The target is a DUF4431 domain-containing protein from Hyphomicrobiales, and the sequence shown may be just one domain of it. The site spans several strands and loops, mixing aromatic side chains, prolines and acidic residues.

Target sequence: MRLKYVLGAAILMVLSTPAMAQECARWGEPAELSGILVEGIYPGPPEYESVERGDAAYTALLLHLTTPICVSEGSDPEEPAIESTELVQLACSPKRISRLKSGERITVSGTLFSAHTGYHVTPALLDCQ

The starting design is a helical minibinder of 77 residues: RLPMTLEYMRRQMTRYLVEGGLPAIVRRRLAENPEFAAEAERHKERFLAFLAAGGKDEAALRELGDDFQAFLAEVDQ

Predicted starting complex, target first:
Amino acid sequence: MRLKYVLGAAILMVLSTPAMAQECARWGEPAELSGILVEGIYPGPPEYESVERGDAAYTALLLHLTTPICVSEGSDPEEPAIESTELVQLACSPKRISRLKSGERITVSGTLFSAHTGYHVTPALLDCQ
Amino acid sequence: RLPMTLEYMRRQMTRYLVEGGLPAIVRRRLAENPEFAAEAERHKERFLAFLAAGGKDEAALRELGDDFQAFLAEVDQ
């Protein structure tokens, strides 16, 4: 009588290691984001509604992320939790912007901040001075 | 996108310029740049004058609001 079953015990508990390292990004903290750089034309003042109706046009620089991010709720009223986003507007210095090429796959480092003006077109932005 | 109505702009300018509720990034940039800090103070003076005049001139509010949005966008760069 040989009932030596090593049944399932060694199986795959290794796979259930909690992926707690997948915490969301945090407002005001350093981040490194990768994606395709794209430009978008958006309506600006006075109504922020329609270039066709006479609002000023401006160009926003966006990073279409390779991997979506989430952002944890911050302490400021305008720092909501973001469950998932694939687009992050870039707020870089003129020097940094001059080195970027639209349509290129890039990696950019900076600090996350929340939308707070009519010129912000995504809920999260990257400050990349 | 933020709803850039006149009511929203009035509430934002009240919060940011009167109630001391600037976003953290804006506060940091103003602390780092005296010219931005001085410009923010001029926006505050204009907004307070608008309120003292009754706060009901919609054309004036739109001009103040759009100028303030442009300032905030410059500070963020």

All structures and binding effects described here are computed predictions, not measurements. Each trial mutates the parent, meaning the best design so far, and is compared with it. Mutations always refer to the binder.

## Trial 1: R1L and Q69Y

Are R1L and Q69Y predicted to be beneficial, detrimental or neutral?

Result: Strongly detrimental, with no reliable pose. The parent's N-terminal Arg1 hydrogen-bonds to the backbone of target Pro43 and Gly118 and packs against Val121. Binder Gln69, in helix 4, also bonds to target Gly118 and rests on Tyr48. Leucine's side chain cannot hydrogen-bond and tyrosine is bulkier than glutamine, so either could disrupt this network. The parent stays.

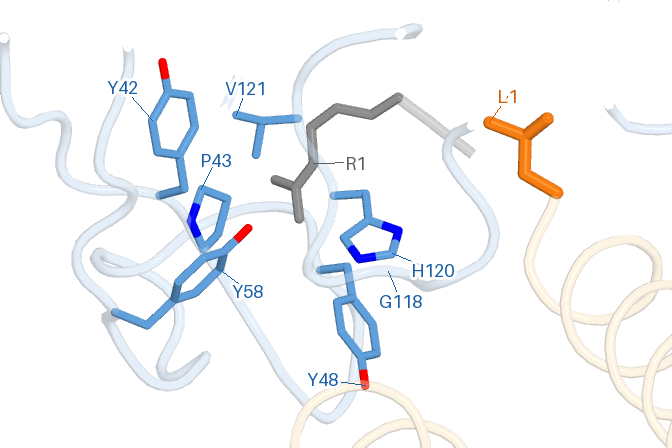
R1L on the parent's pose near target Pro43, Gly118 and Val121, with the old side chain gray, the new one orange and target residues blue. The close-ups each come from a single predicted structure, whose polar contacts are dashed; the text goes by what most predictions agree on, which may be fewer bonds.

## Trial 2: R15M and L72R

Would R15M and L72R help or hurt the modelled interaction?

Result: Hurt, badly; no convincing complex emerges. Methionine cannot keep the salt bridge from binder Arg15, in helix 1, to target Glu78. Arginine also brings charge to where binder Leu72, in helix 4, packs against target Thr117. Either could explain the loss, and both are discarded.

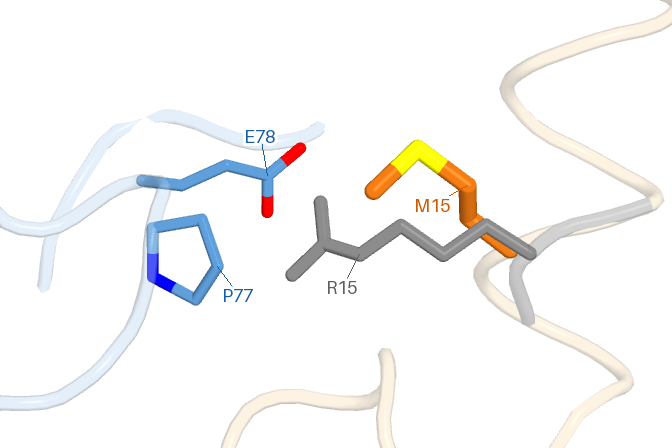
R15M on the parent's pose, beside target Pro77 and Glu78.

## Trial 3: Y16H and D76W

Is predicted binding impaired by Y16H and D76W?

Result: Yes, severely, leaving the binder's placement uncertain. In the parent, Tyr16 of helix 1 packs against and hydrogen-bonds to target Glu78, while Asp76 of helix 4 bonds to target His116 and His120. Histidine may fall short of tyrosine's reach, and tryptophan may crowd the target's histidines. Neither is kept.

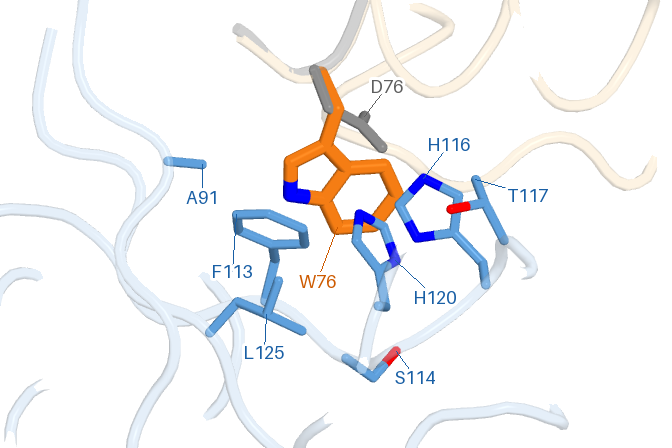
D76W on the parent's pose, near target Phe113, His116 and His120.

## Trial 4: L2T and A73V

Which label fits the predicted effect of L2T and A73V: beneficial, detrimental or neutral?

Result: Detrimental by a wide margin, without a dependable pose. Binder Leu2, in the opening loop, lies against target His116 and Thr117, and threonine offers less hydrophobic surface. Binder Ala73 meets target Tyr119 from helix 4, where a side chain branched near the backbone may fit poorly. The parent remains.

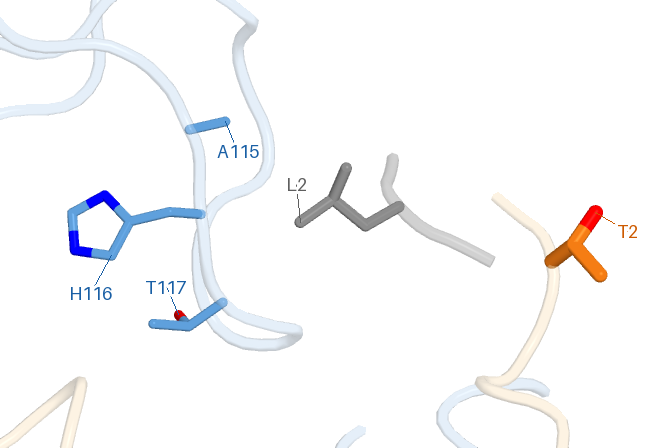
L2T on the parent's pose, beside target Ala115, His116 and Thr117.

## Trial 5: R29M and D76W

Are R29M and D76W expected to help or hurt binding?

Result: They hurt greatly, and no credible pose is found. Binder Arg29, in helix 2, forms a salt bridge with target Asp127 and touches Gln129; methionine removes its charge. D76W again replaces the partner of the target's histidines. Its presence in two large losses makes it suspect, though it is never tested alone. Both are dropped.

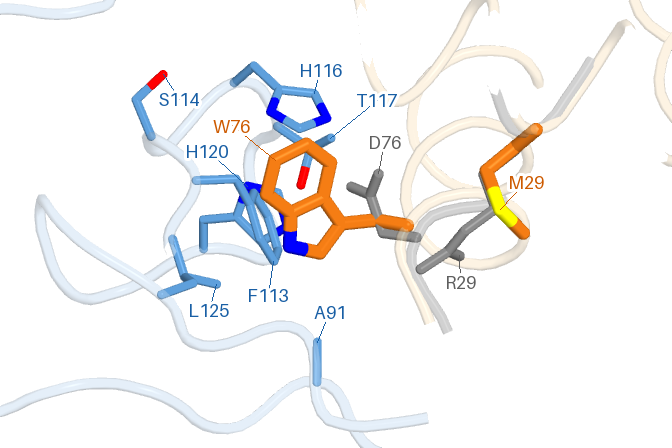
D76W and R29M on the parent's pose, with target Phe113, His116 and His120.

## Trial 6: Q12S and R15N

Do Q12S and R15N impair modelled binding?

Result: Yes, heavily; the complex cannot be placed with confidence. From helix 1 of the parent, Gln12 reaches the backbone of target His116 and Arg15 pairs with target Glu78. Both replacements are polar but shorter, and asparagine is uncharged, suggesting that polarity alone is insufficient. The parent stays.

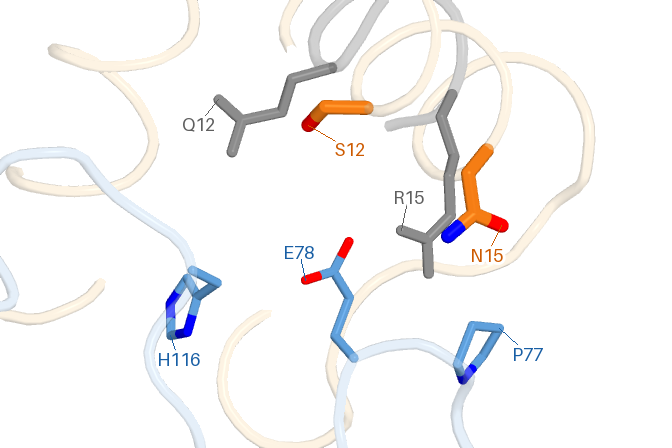
R15N and Q12S, with target Pro77, Glu78 and His116.

## Trial 7: Q69L and D76T

Is the prediction for Q69L and D76T beneficial, detrimental or neutral?

Result: Very detrimental, with no trustworthy pose. Leucine lacks the amide that can link binder Gln69 to the backbone of target Gly118. Threonine at binder position 76 can still hydrogen-bond, but its branching may suit the target's histidines poorly. The two effects cannot be separated, and neither mutation is kept.

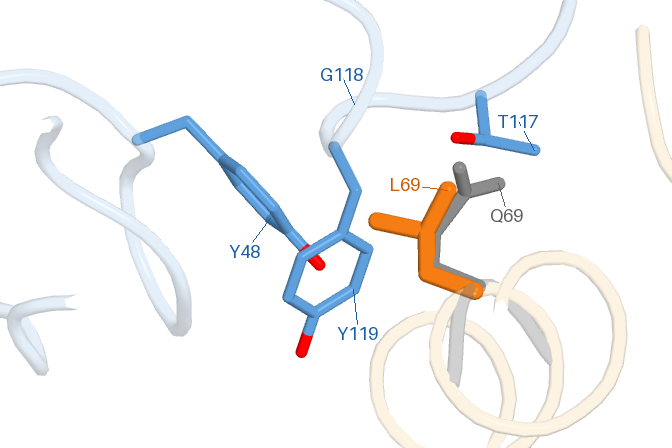
Q69L on the parent's pose, near target Tyr48, Thr117, Gly118 and Tyr119.

## Trial 8: A73N and D76S

Would A73N and D76S help or hurt the predicted interaction?

Result: Help, and greatly. Binder Asn73 packs against target Tyr119, as alanine did. Binder Ser76 keeps the hydrogen bond to target His116, loses the one to His120 and gains packing against Phe113. Elsewhere, binder Asp66 gains a hydrogen bond to target Tyr48. A small, uncharged serine may let helix 4 settle better, although the credit belongs to the pair. Both mutations enter the parent.

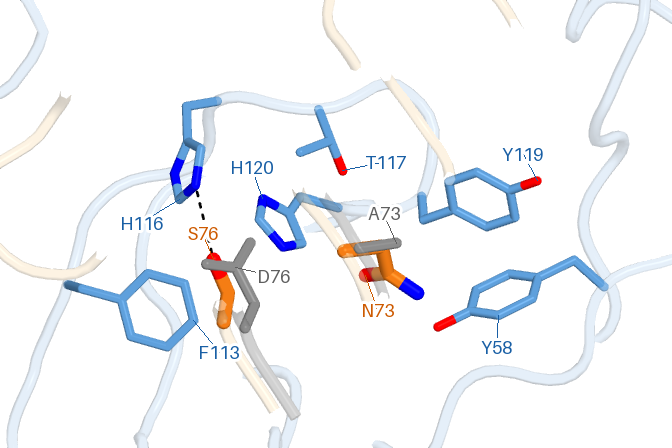
D76S and A73N, with target Phe113, His116, Tyr119 and His120.

## Trial 9: Y8I and R62K

Is binding predicted to be impaired by Y8I and R62K?

Result: Yes, drastically, with no reliable pose. Binder Tyr8, in helix 1, only grazes target Glu78. Binder Arg62, in helix 4, packs against target Pro46, bonds to its backbone and forms a salt bridge with Glu47. Since lysine keeps the charge, the contacts do not readily explain so large a loss. The parent is unchanged.

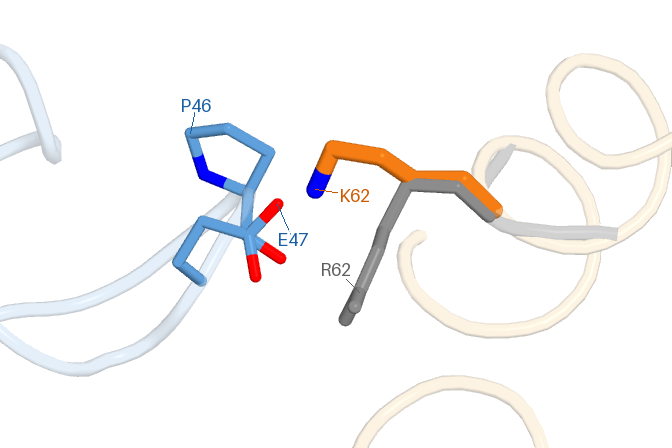
R62K on the parent's pose, beside target Pro46 and Glu47.

## Trial 10: R1A and L72F

How do R1A and L72F rate in the model: beneficial, detrimental or neutral?

Result: Sharply detrimental, leaving the pose unresolved. Alanine removes the long side chain of binder Arg1, which here touches target Tyr42 and Val121 and bonds to the backbone of Pro43 and Gly118. Phenylalanine keeps binder position 72 hydrophobic but may fit poorly against target Thr117. Both are discarded.

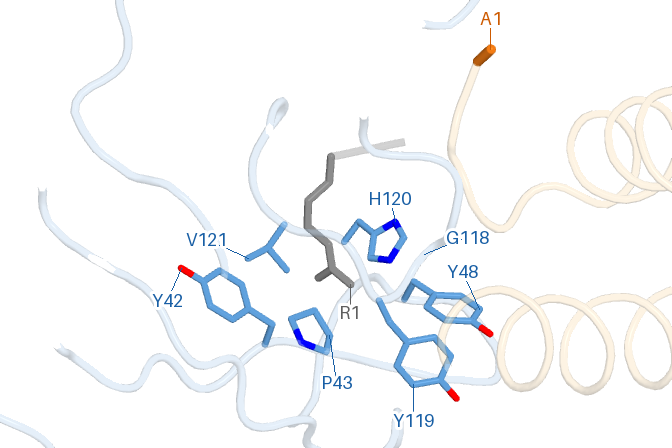
R1A on the parent's pose, near target Tyr42, Pro43, Gly118 and Val121.

## Trial 11: L2N and Q12N

Should L2N and Q12N help or hurt computed binding?

Result: Hurt, considerably; no convincing complex forms. Asparagine makes binder position 2 polar where leucine covered target His116 and Thr117. At binder position 12 it keeps the amide but is one carbon shorter, perhaps too short to reach the backbone of target His116. The parent stays.

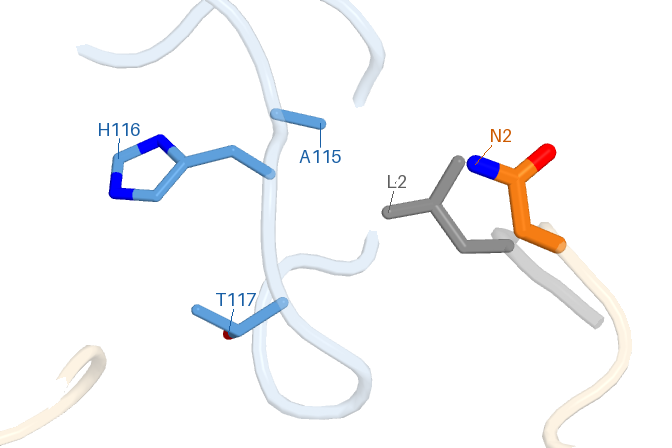
L2N beside target Ala115, His116 and Thr117.

## Trial 12: Y16W and R62Q

Is the modelled interaction impaired by Y16W and R62Q?

Result: Yes, severely, and no dependable pose remains. Tryptophan lacks the hydroxyl that binder Tyr16 offers target Glu78, while glutamine removes the charge that binder Arg62 presents to target Glu47. Both plausibly weaken the match to these acidic loops, and neither is kept.

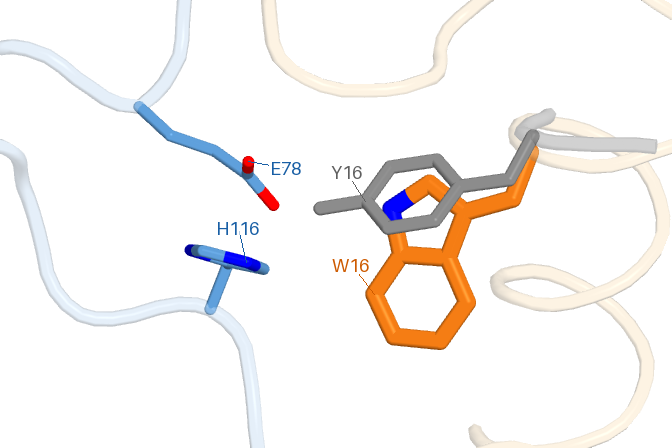
Y16W on the parent's pose, with target Glu78 and His116.

## Trial 13: R29K and D66N

Are R29K and D66N computed to be beneficial, detrimental or neutral?

Result: Beneficial. Binder Lys29 keeps the salt bridge to target Asp127 but no longer touches Gln129. In helix 4, Asn66 retains its contacts with target Pro46 and Tyr48, loses Pro45, and adds a hydrogen bond to the Pro46 backbone. An amide can donate to a carbonyl, unlike charged aspartate, which may explain the gain. The pair improves even though binder Arg62 loses its salt bridge to target Glu47, and both mutations join the parent.

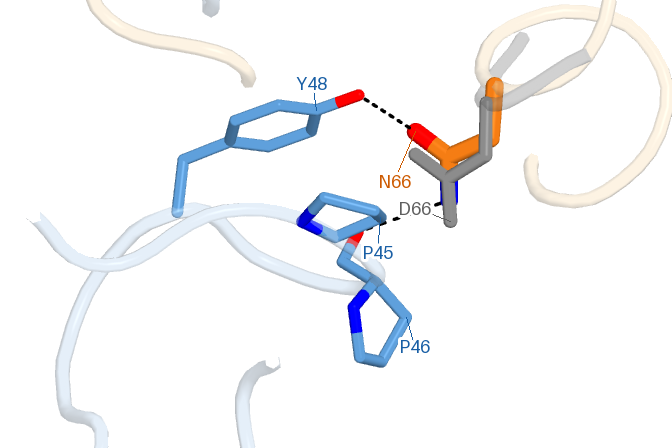
D66N beside target Pro45, Pro46 and Tyr48.

## Trial 14: L2F and Q12L

Would L2F and Q12L help or hurt predicted binding?

Result: Hurt. Binder Phe2 keeps its packing against target His116 and Thr117 and adds Ala115, but binder Leu12 merely brushes target His116, losing the backbone hydrogen bond. Binder Arg15 gains contact with target Pro77, while binder Arg1 leaves target Tyr42. The lost hydrogen bond may outweigh the added packing. The parent stays.

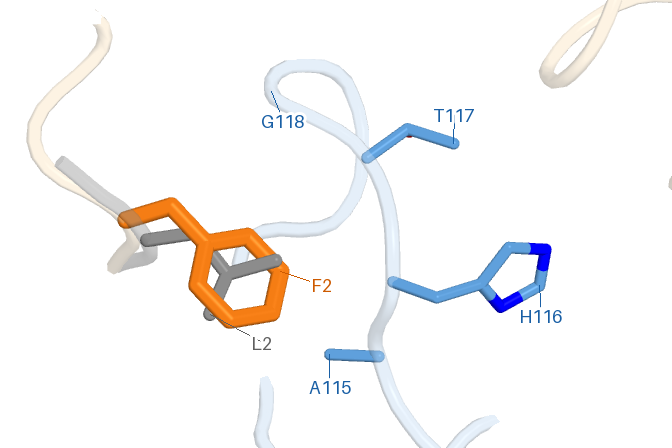
L2F beside target Ala115, His116, Thr117 and Gly118.

## Trial 15: Y8W and K29H

Do Y8W and K29H impair the predicted interaction?

Result: Yes, greatly, with the binder's position left uncertain. Histidine is shorter than lysine and mostly uncharged, so it probably cannot maintain binder Lys29's salt bridge to target Asp127. Binder Tyr8 has only marginal contact with target His116, leaving tryptophan's role unclear. Both are dropped.

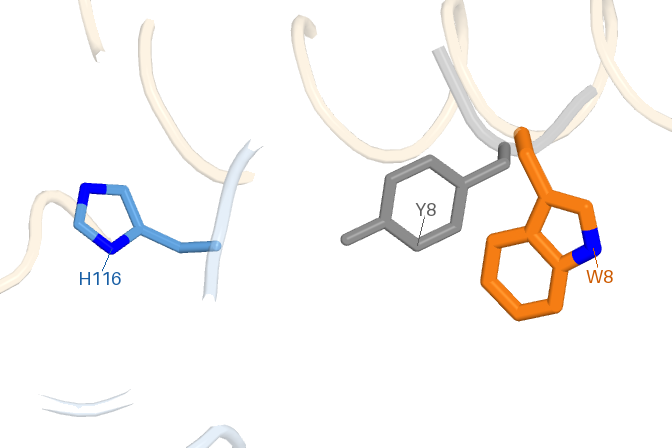
Y8W on the parent's pose, near target His116.

## Trial 16: Y8H and R62K

Which describes the predicted effect of Y8H and R62K: beneficial, detrimental or neutral?

Result: About neutral, so the parent stays. Binder His8 makes no lasting target contact. Binder Lys62 keeps the bond to the backbone of target Pro46 and trades packing there for a salt bridge to Glu47. Binder Arg15 gains target Pro77, while binder Arg1 and Asn66 lose packing against target Tyr42 and Pro46, respectively. This tolerance of lysine casts suspicion on Y8I in trial 9, although the parents differ.

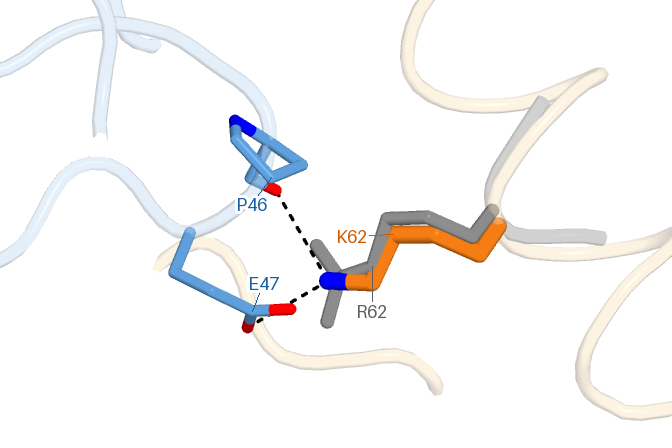
R62K beside target Pro46 and Glu47.

## Trial 17: E32A and D67E

Are E32A and D67E predicted to help or hurt?

Result: Help. Neither binder position, 32 in helix 2 or 67 in helix 4, touches the target consistently before or after, and binder Arg1 loses its packing against target Tyr42. The contacts do not explain the gain. Both replacements generally favor helices, so an effect on the binder's own fold is possible. Both are kept.

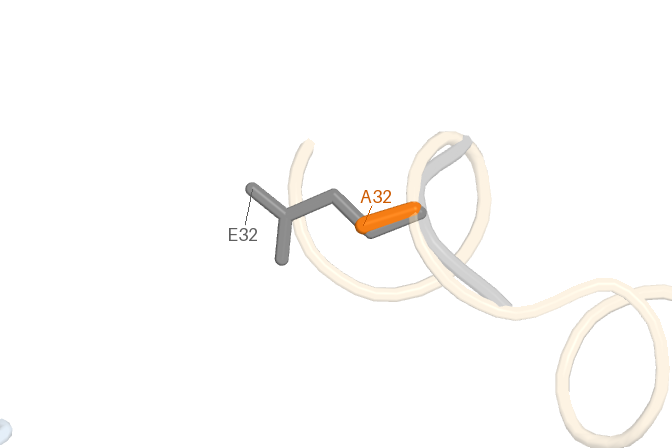
E32A, with no target residue close enough to be drawn.

## What the target wants from a binder

The best design combines R29K, E32A, D66N, D67E, A73N and D76S. It is predicted to bind far better than the starting design, with a confidently modelled interface.

Final sequence: RLPMTLEYMRRQMTRYLVEGGLPAIVRRKLAANPEFAAEAERHKERFLAFLAAGGKDEAALRELGNEFQAFLNEVSQ

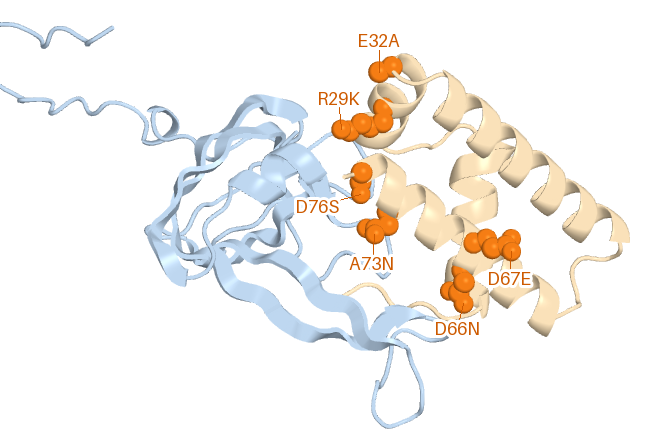
The final complex, with the target pale blue, the binder pale orange and side chains that differ from the start as orange spheres.

The predictions favor a binder that surrounds the target loop from His116 to Val121. Binder Arg1, Gln12 and Gln69 supply long polar side chains that hydrogen-bond to its backbone, while Leu2, Met4, Pro23, Val26 and Leu72 provide nonpolar packing. Along the binder's helix 4, the models favor neutral polar residues: Asn66 by target Pro46 and Tyr48, Asn73 against target Tyr119, and small Ser76 by target Phe113 and, in the final model, His120.

Around this center, they favor binder Arg15 and Tyr16 facing target Glu78, a positive side chain at binder position 29 facing target Asp127, and arginine or lysine at binder position 62 beside target Pro46.

The predictions argue against shortening the backbone-bonding side chains or making them hydrophobic, removing those positive charges, making binder position 2 polar, or putting tryptophan at binder position 76. Because every trial changes two residues, these preferences are inferred from pairs rather than established for single mutations.